Designing a minibinder against ribosome-binding factor A

The target, ribosome-binding factor A from Alphaproteobacteria: MRKNNEFNIFKSQKNNPRILKVTQLIKKTLSEVFLTMDFTYDNGKSIILFINKVTLSKDAKIATVFITNFSDKNFISKEQFQTIIESNLSRIKKEFSSRIELRYTPKLKFRLDEETERLFELNKVLNDLK

The starting 93-residue binder: GESAREEAKEVFDEAEHLAEFALRRFEKRKDPEKGRDFIRQLILYFKFQLLQVVLYAADDDDDDDDELSEEDLKELLRRFQRFERRLERLANQ

Backbone model:
Amino acid sequence: MRKNNEFNIFKSQKNNPRILKVTQLIKKTLSEVFLTMDFTYDNGKSIILFINKVTLSKDAKIATVFITNFSDKNFISKEQFQTIIESNLSRIKKEFSSRIELRYTPKLKFRLDEETERLFELNKVLNDLK
Amino acid sequence: GESAREEAKEVFDEAEHLAEFALRRFEKRKDPEKGRDFIRQLILYFKFQLLQVVLYAADDDDDDDDELSEEDLKELLRRFQRFERRLERLANQ
């Protein structure tokens, strides 16, 4: 099993207490924002988006937010994800800015987490999904 | 390990915080099926957050000797199951 570069960055940042504090605060704050929103795609279908992890750029000016969903049916495509985020970006930024308690707030960059399919497979193995 | 236990604690602290937040949203909806689906997905989210802690503590070259014992894993499972049942009760009112 091969680790990807983005996951290695995430793991290394967890070992830095200052970076960890910032990324955890961003994750918690955005998770609250996302829970207040009604995301829709493709003819008004509803989806619930969760934040799997957050990483910071080296200069701490950009926070990369990795998004996932846990629908029983199918994972959304990158194109669907981009449309959902673009349609809601202004509200996400406004709500995030009003809630976050950081002196210097990084800009947000959203990405679809590519590890979600692996997590479903591991969940089947570990929890005896019968 | 101590590091993995601390990470698991953070996962449960986040779960409790988000569940309280979601309760307010769930109570305002008058659609029990949508509420149950929301809670189901929230449970999966927290399970996966916890799985990431366990998996990366147990088998990875990046684990710094801070593995979870069998008893640690059993305790984490029990705590998750209690939390899961609590959320399911909220979904079913």

The binder's first helix lay along a target helix carrying K27, E32, L35 and T36. Its second helix covered target strand residues F50 to N52, loop residue F70 and helical L119. All structures and binding outcomes here were computed, with nothing measured in the lab. Each design changed the baseline, meaning the best binder so far.

The first design combined F38L, L42F and L51P. Binder F38 had rested on target L35 and I48, while the leucines grazed target F50 and L126. Predicted binding was much weaker, with no reliable placement of the binder. Proline may have disrupted the second helix, though its effect was not isolated.

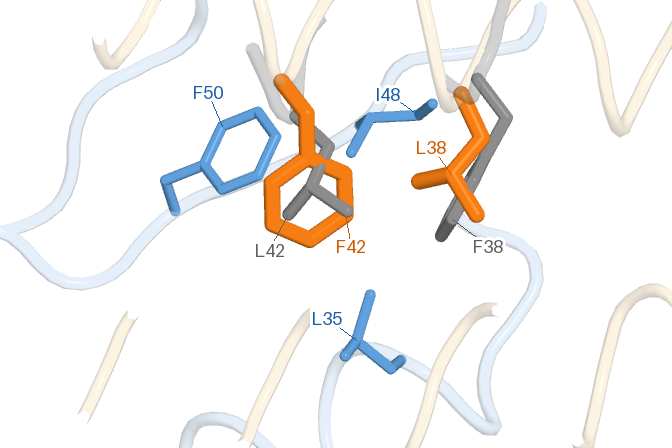
F38L and L42F, with old side chains in gray, new ones in orange, and target L35, I48 and F50 in blue. Here and below, any dashes link polar atoms that lie close in one sampled model; the discussion ignores those that don't recur across predictions.

Next came F21W, L44F and Y45E. Binder F21 had touched target E32, L35 and T36, binder L44 had met target F70, and the tyrosine had hydrogen-bonded to target K27 and I51. The set was predicted to be harmless but was not kept. Tryptophan touched only target L35, while phenylalanine added target F120 and glutamate bonded to target N52 and T68, so gains may have offset losses.

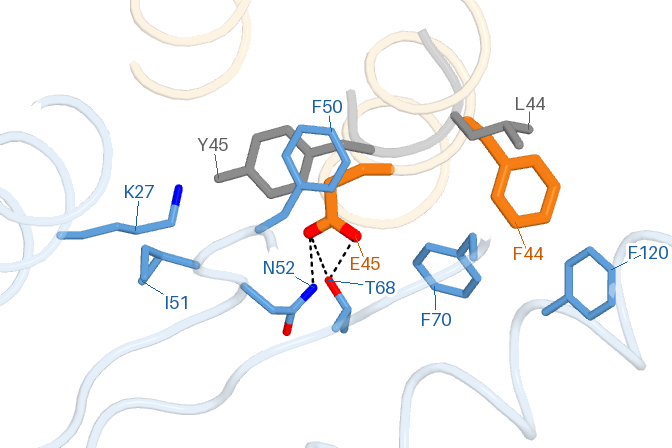
Y45E and L44F near target K27, N52, T68, F70 and F120.

L42N, L44M, L51F and L55M replaced leucines beside target F50, F70, L126 and L122, respectively. The predicted effect was negative. The new phenylalanine met target R118, E121 and L122, the binder shifted, and its F48 lost target F120 and N123, suggesting a disturbed fit.

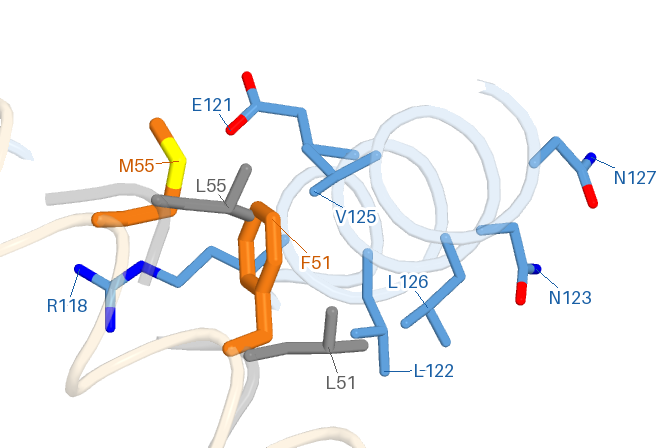
L51F and L55M near target R118, E121 and L122.

Another design made E10D, Y45F and Q49N. The glutamate had grazed target Q24, and the other two had hydrogen-bonded to target K27 and the strand. Predicted binding weakened. Phenylalanine still packed against the strand but lacked the bonding hydroxyl, and the shorter asparagine hardly reached target N52. Those lost polar contacts probably mattered.

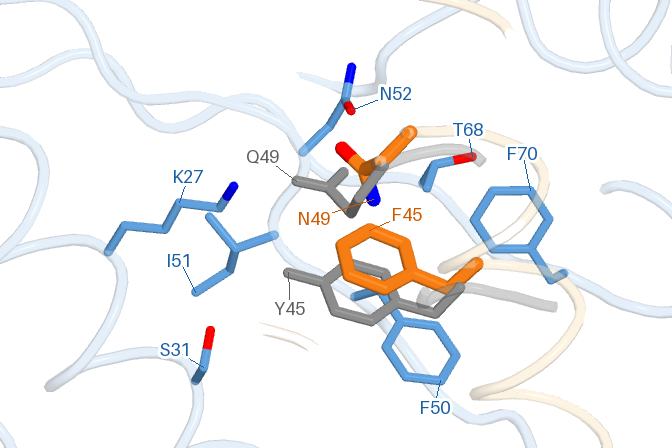
Y45F and Q49N near target K27, I51 and N52.

F21E, F48I and Q49D altered the ring beside target E32, the ring on target F70, L119, F120 and N123, and the strand-binding glutamine. This was predicted to be very harmful. Aspartate formed a salt bridge with target K27 but gave up the strand bonds, isoleucine lost target F120, and glutamate likely repelled target E32.

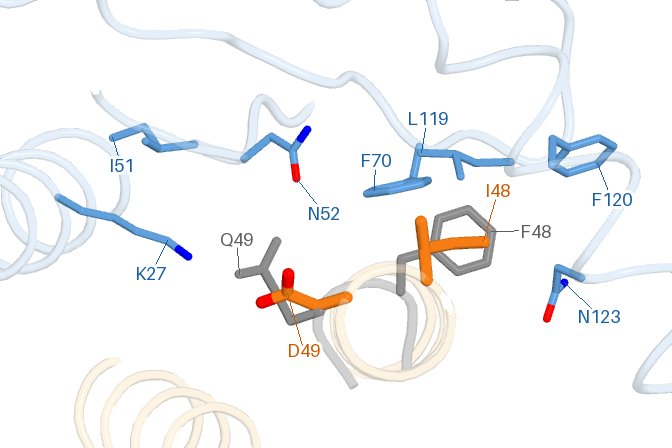
F48I and Q49D near target K27, N52, F70 and F120.

E14H, D37E, L44R and Q52R followed. Binder E14 had paired with target K27, binder D37 had no stable partner, the leucine had touched target F70, and the glutamine target N52 and L119. Predicted binding was stronger, and this became the baseline. Histidine rested against target K27, while binder R44 and R52 formed salt bridges with target D72 and D113 and bonded to the target backbone. Reaching those acids with long, positive side chains plausibly helped.

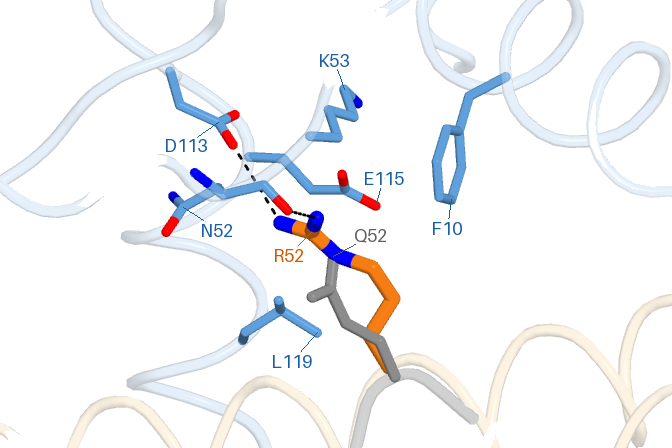
Q52R near target N52, D113 and L119.

On that baseline, F21Y, Q41F and L51F changed the ring on the target helix, a glutamine touching target I48, F50, F70 and S71, and a leucine grazing target L119. The predicted effect was strongly negative. Binder F51 gained packing, but tyrosine lost target T36 and binder F41 lost target F70 and S71. Rigid rings may fit this loop less well than glutamine.

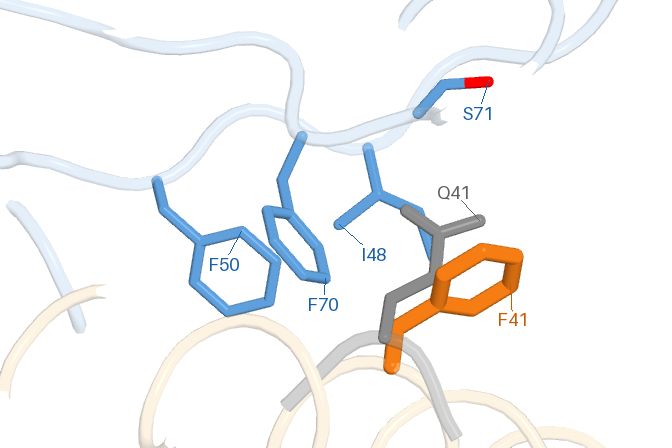
Q41F near target I48, F50, F70 and S71.

F21N, L42Y, F48S and R52L replaced residues whose partners included target L35, F50, L119 and D113, respectively. Predicted binding was weaker. Tyrosine stayed on target F50, but asparagine scarcely reached the helix, serine kept only target F70, and leucine could not form the salt bridge. The losses probably added up.

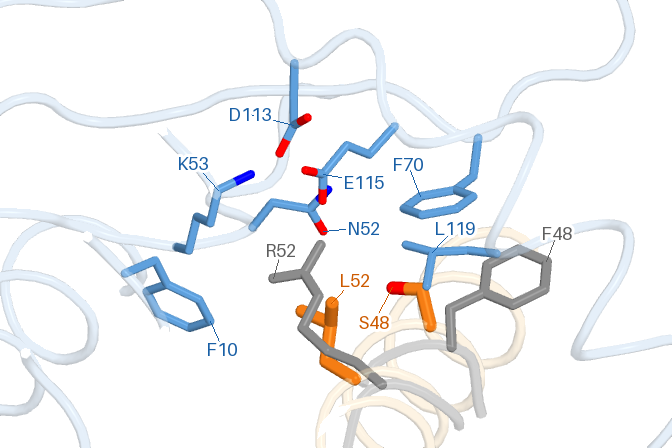
R52L and F48S near target N52, F70, D113 and L119.

L18H, F38W, L42M and K47R came together. The first three positions had lain around target L35 and F50, and the lysine had brushed target N123 and N127. They were predicted to be harmful. Arginine reached target L126, but tryptophan lost target F50, methionine only grazed it, and binder H17 lost its contacts, suggesting poorer seating.

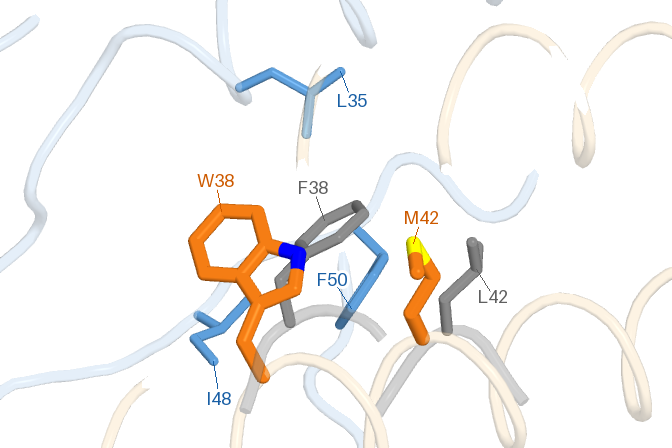
F38W and L42M near target L35, I48 and F50.

Among K9Q, R25F and L77K, only the arginine had had a steady partner in the baseline, target T36. The predicted effect was positive, and all three were carried forward. Binder F25 covered target L35 and T36, binder F26 joined it on L35, and binder E10 paired with target K27. Better burial of the target leucine is a likely explanation, though the other changes may have contributed.

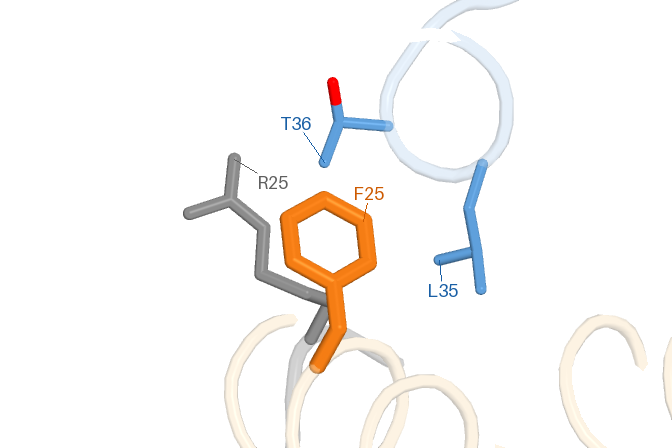
R25F near target L35 and T36.

E16G, F25K and F38Y changed a glutamate without a steady partner and two rings touching target L35. Predicted binding became weaker. Tyrosine kept the old contacts and lysine bonded to the target backbone, but binder F26 left target L35 and salt bridges elsewhere broke. Reduced hydrophobic cover or a helix loosened by glycine could be responsible.

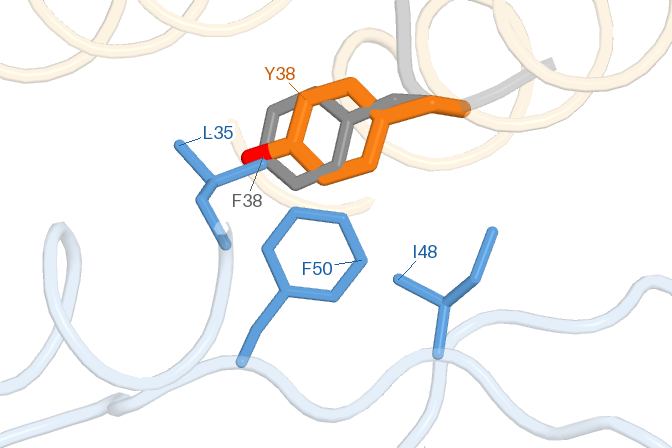
F38Y near target L35, I48 and F50.

The next design carried H14L, L18I and K77M. Histidine had touched target K27, leucine target S31, and lysine nothing consistently. Predicted binding was much weaker. Both contacts survived and binder L14 added target K28, although binder E10 lost its salt bridge and binder R52 left target L119. The contacts do not explain so large a drop.

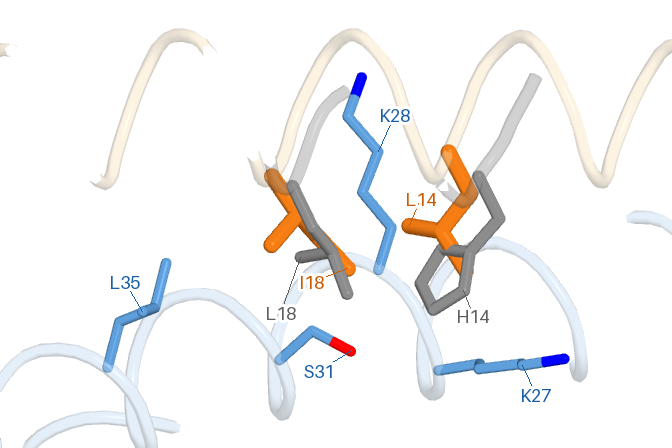
H14L and L18I near target K27, K28 and S31.

F38Y, R44K and D59E involved the ring on target L35, I48 and F50, the arginine paired with target D72, and an unpartnered aspartate. The predicted effect was neutral, and the baseline stayed. Tyrosine preserved the packing and lysine the salt bridge, apparently supplying much the same chemistry.

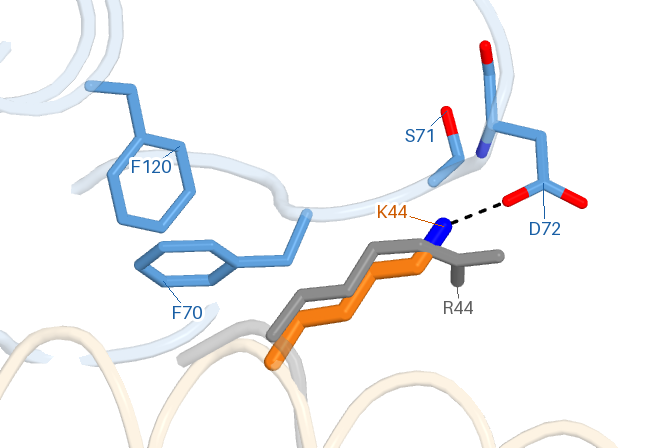
R44K near target F70 and D72.

F21W, L42M and R52H replaced residues touching the target helix, target F50, and target N52 and L119, respectively. Together they were predicted to be very harmful. Methionine kept its contact, tryptophan lost target T36, and histidine lost the backbone bond to target N52. Since F21W had been tolerated in another combination, histidine's short reach may have contributed.

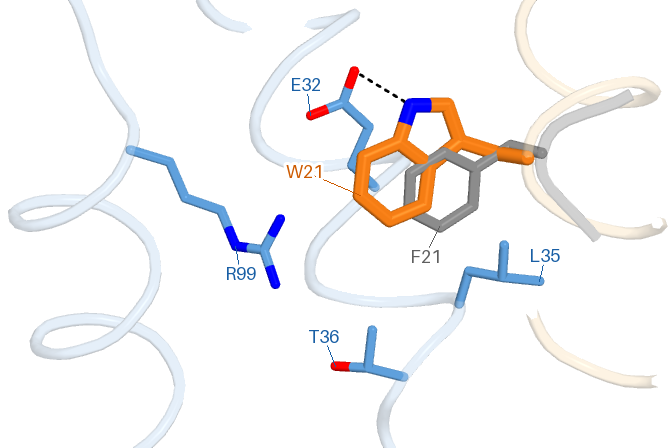
F21W near target E32, L35 and T36.

L18I, F21Q and Y45F altered two residues on the target helix and the tyrosine bonded to the backbone of target I51. A large negative effect was predicted. Isoleucine kept target S31, but glutamine only skimmed the helix and phenylalanine lost the backbone bond, probably loosening both binder helices' hold at once.

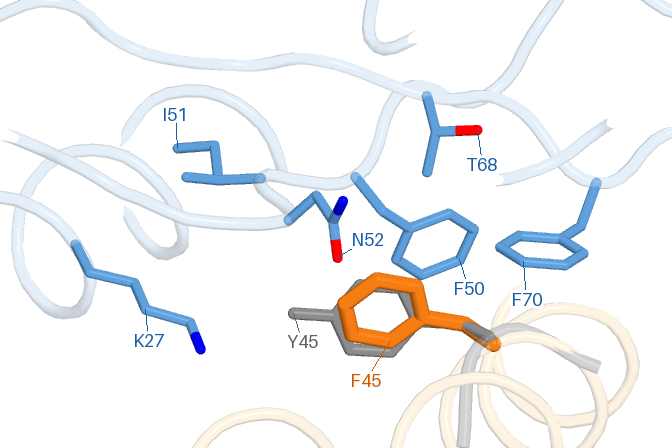
Y45F near target F50, I51, N52 and F70.

E10D, F38W, Q41Y and L55M changed residues beside target K27, L35, S71 and L119, respectively. Predicted binding was weaker. Tryptophan kept the old partners and methionine gained packing, but aspartate traded the salt bridge for a bond to target Q24, and tyrosine lost the backbone bond to target S71. Binder L42 also left target F50, perhaps crowded out by the larger rings.

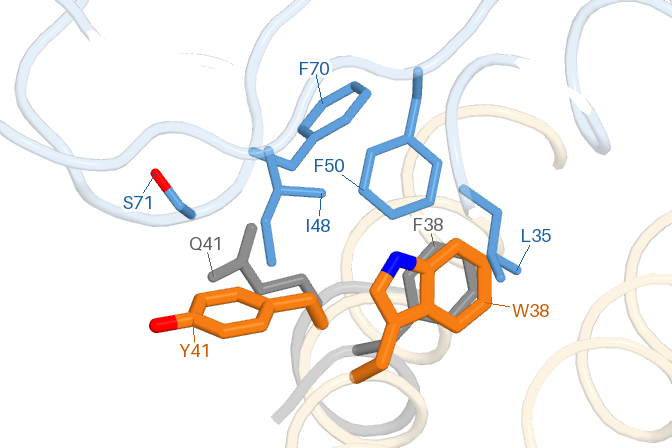
Q41Y and F38W near target I48, F50, F70 and S71.

L18S, F21W and L42R replaced hydrophobic residues on target S31, L35 and F50. The combination was predicted to be very harmful, and no trustworthy complex emerged. With no contacts to inspect, one guess is that polarity and charge spoiled the packing between the helices and the target.

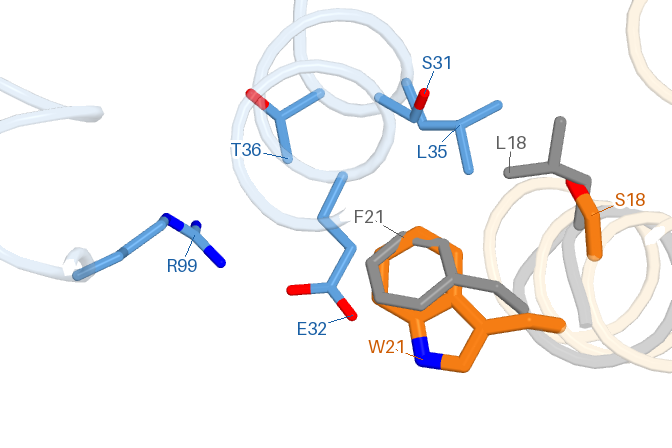
F21W and L18S near target S31, E32 and L35.

K47Q, F48S, R52Q and K77Q came next. The lysines had made little contact, the ring had touched target N52, F70, T116 and L119, and the arginine target N52 and L119. This was predicted to be harmless and was not adopted. Serine kept only target F70, but binder Q52 bonded to target N52 and binder Q77 reached target L129, possibly compensating.

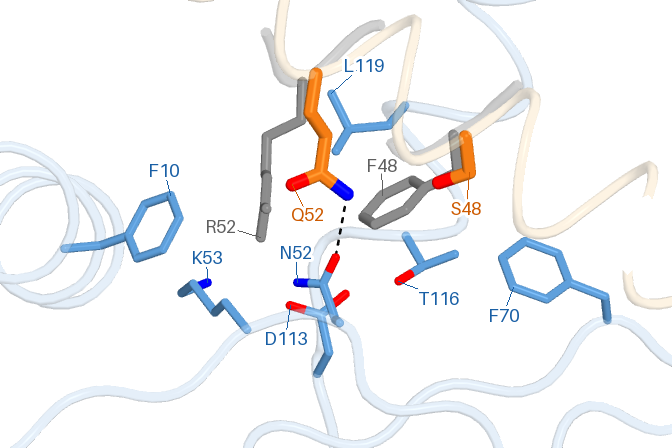
R52Q and F48S near target N52, F70 and L119.

H14L, A22H and F38M changed the histidine on target K27 and two residues on target L35. The predicted effect was negative. Leucine added target K28, but binder H22 found no stable partner, methionine lost target F50, and binder F25 and F26 left target L35. Replacing the small alanine may have pried that cluster open.

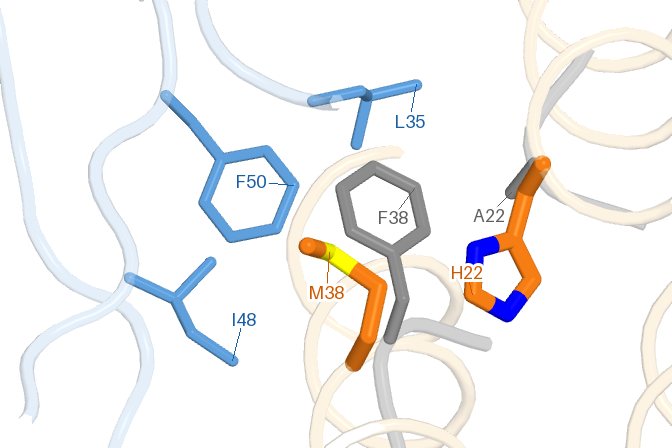
F38M and A22H near target L35, I48 and F50.

The best design carried K9Q, E14H, R25F, D37E, L44R, Q52R and L77K, and its predicted binding was much stronger than the starting binder's.

Its sequence: GESAREEAQEVFDHAEHLAEFALRFFEKRKDPEKGREFIRQLIRYFKFQLLRVVLYAADDDDDDDDELSEEDLKELKRRFQRFERRLERLANQ

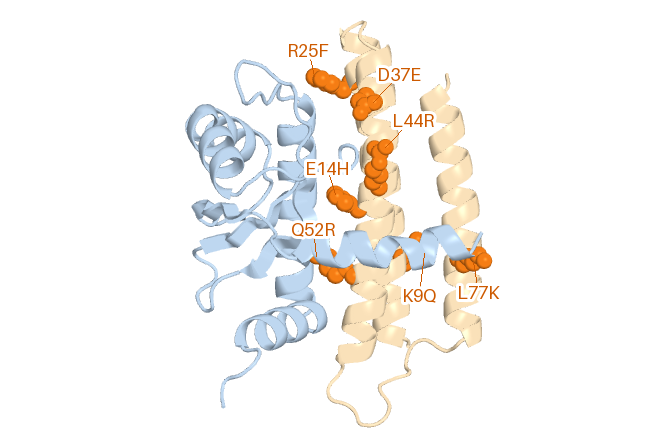
The final complex, with the target pale blue, the binder pale orange and the changed side chains as orange spheres.

The predictions favored hydrophobic cover over target L35, I48 and F50, supplied by binder phenylalanines at 21, 25, 26 and 38, a small alanine at 22 and leucine at 42. They also favored hydrogen bonds to the target backbone from binder Q41, Y45 and Q49, a positive side chain at binder 44 facing target D72, and arginine or glutamine at binder 52 reaching target N52. Binder H14 and L18 were worth keeping, whereas the ring at 48 proved dispensable in one combination despite its broad contacts.

The models disfavored designs with non-aromatic polar residues at binder 21, rings at 41, tryptophan or non-aromatic residues at 38, phenylalanine at 45, and proline or phenylalanine at 51. Because changes always came in groups, each of these preferences remains an inference.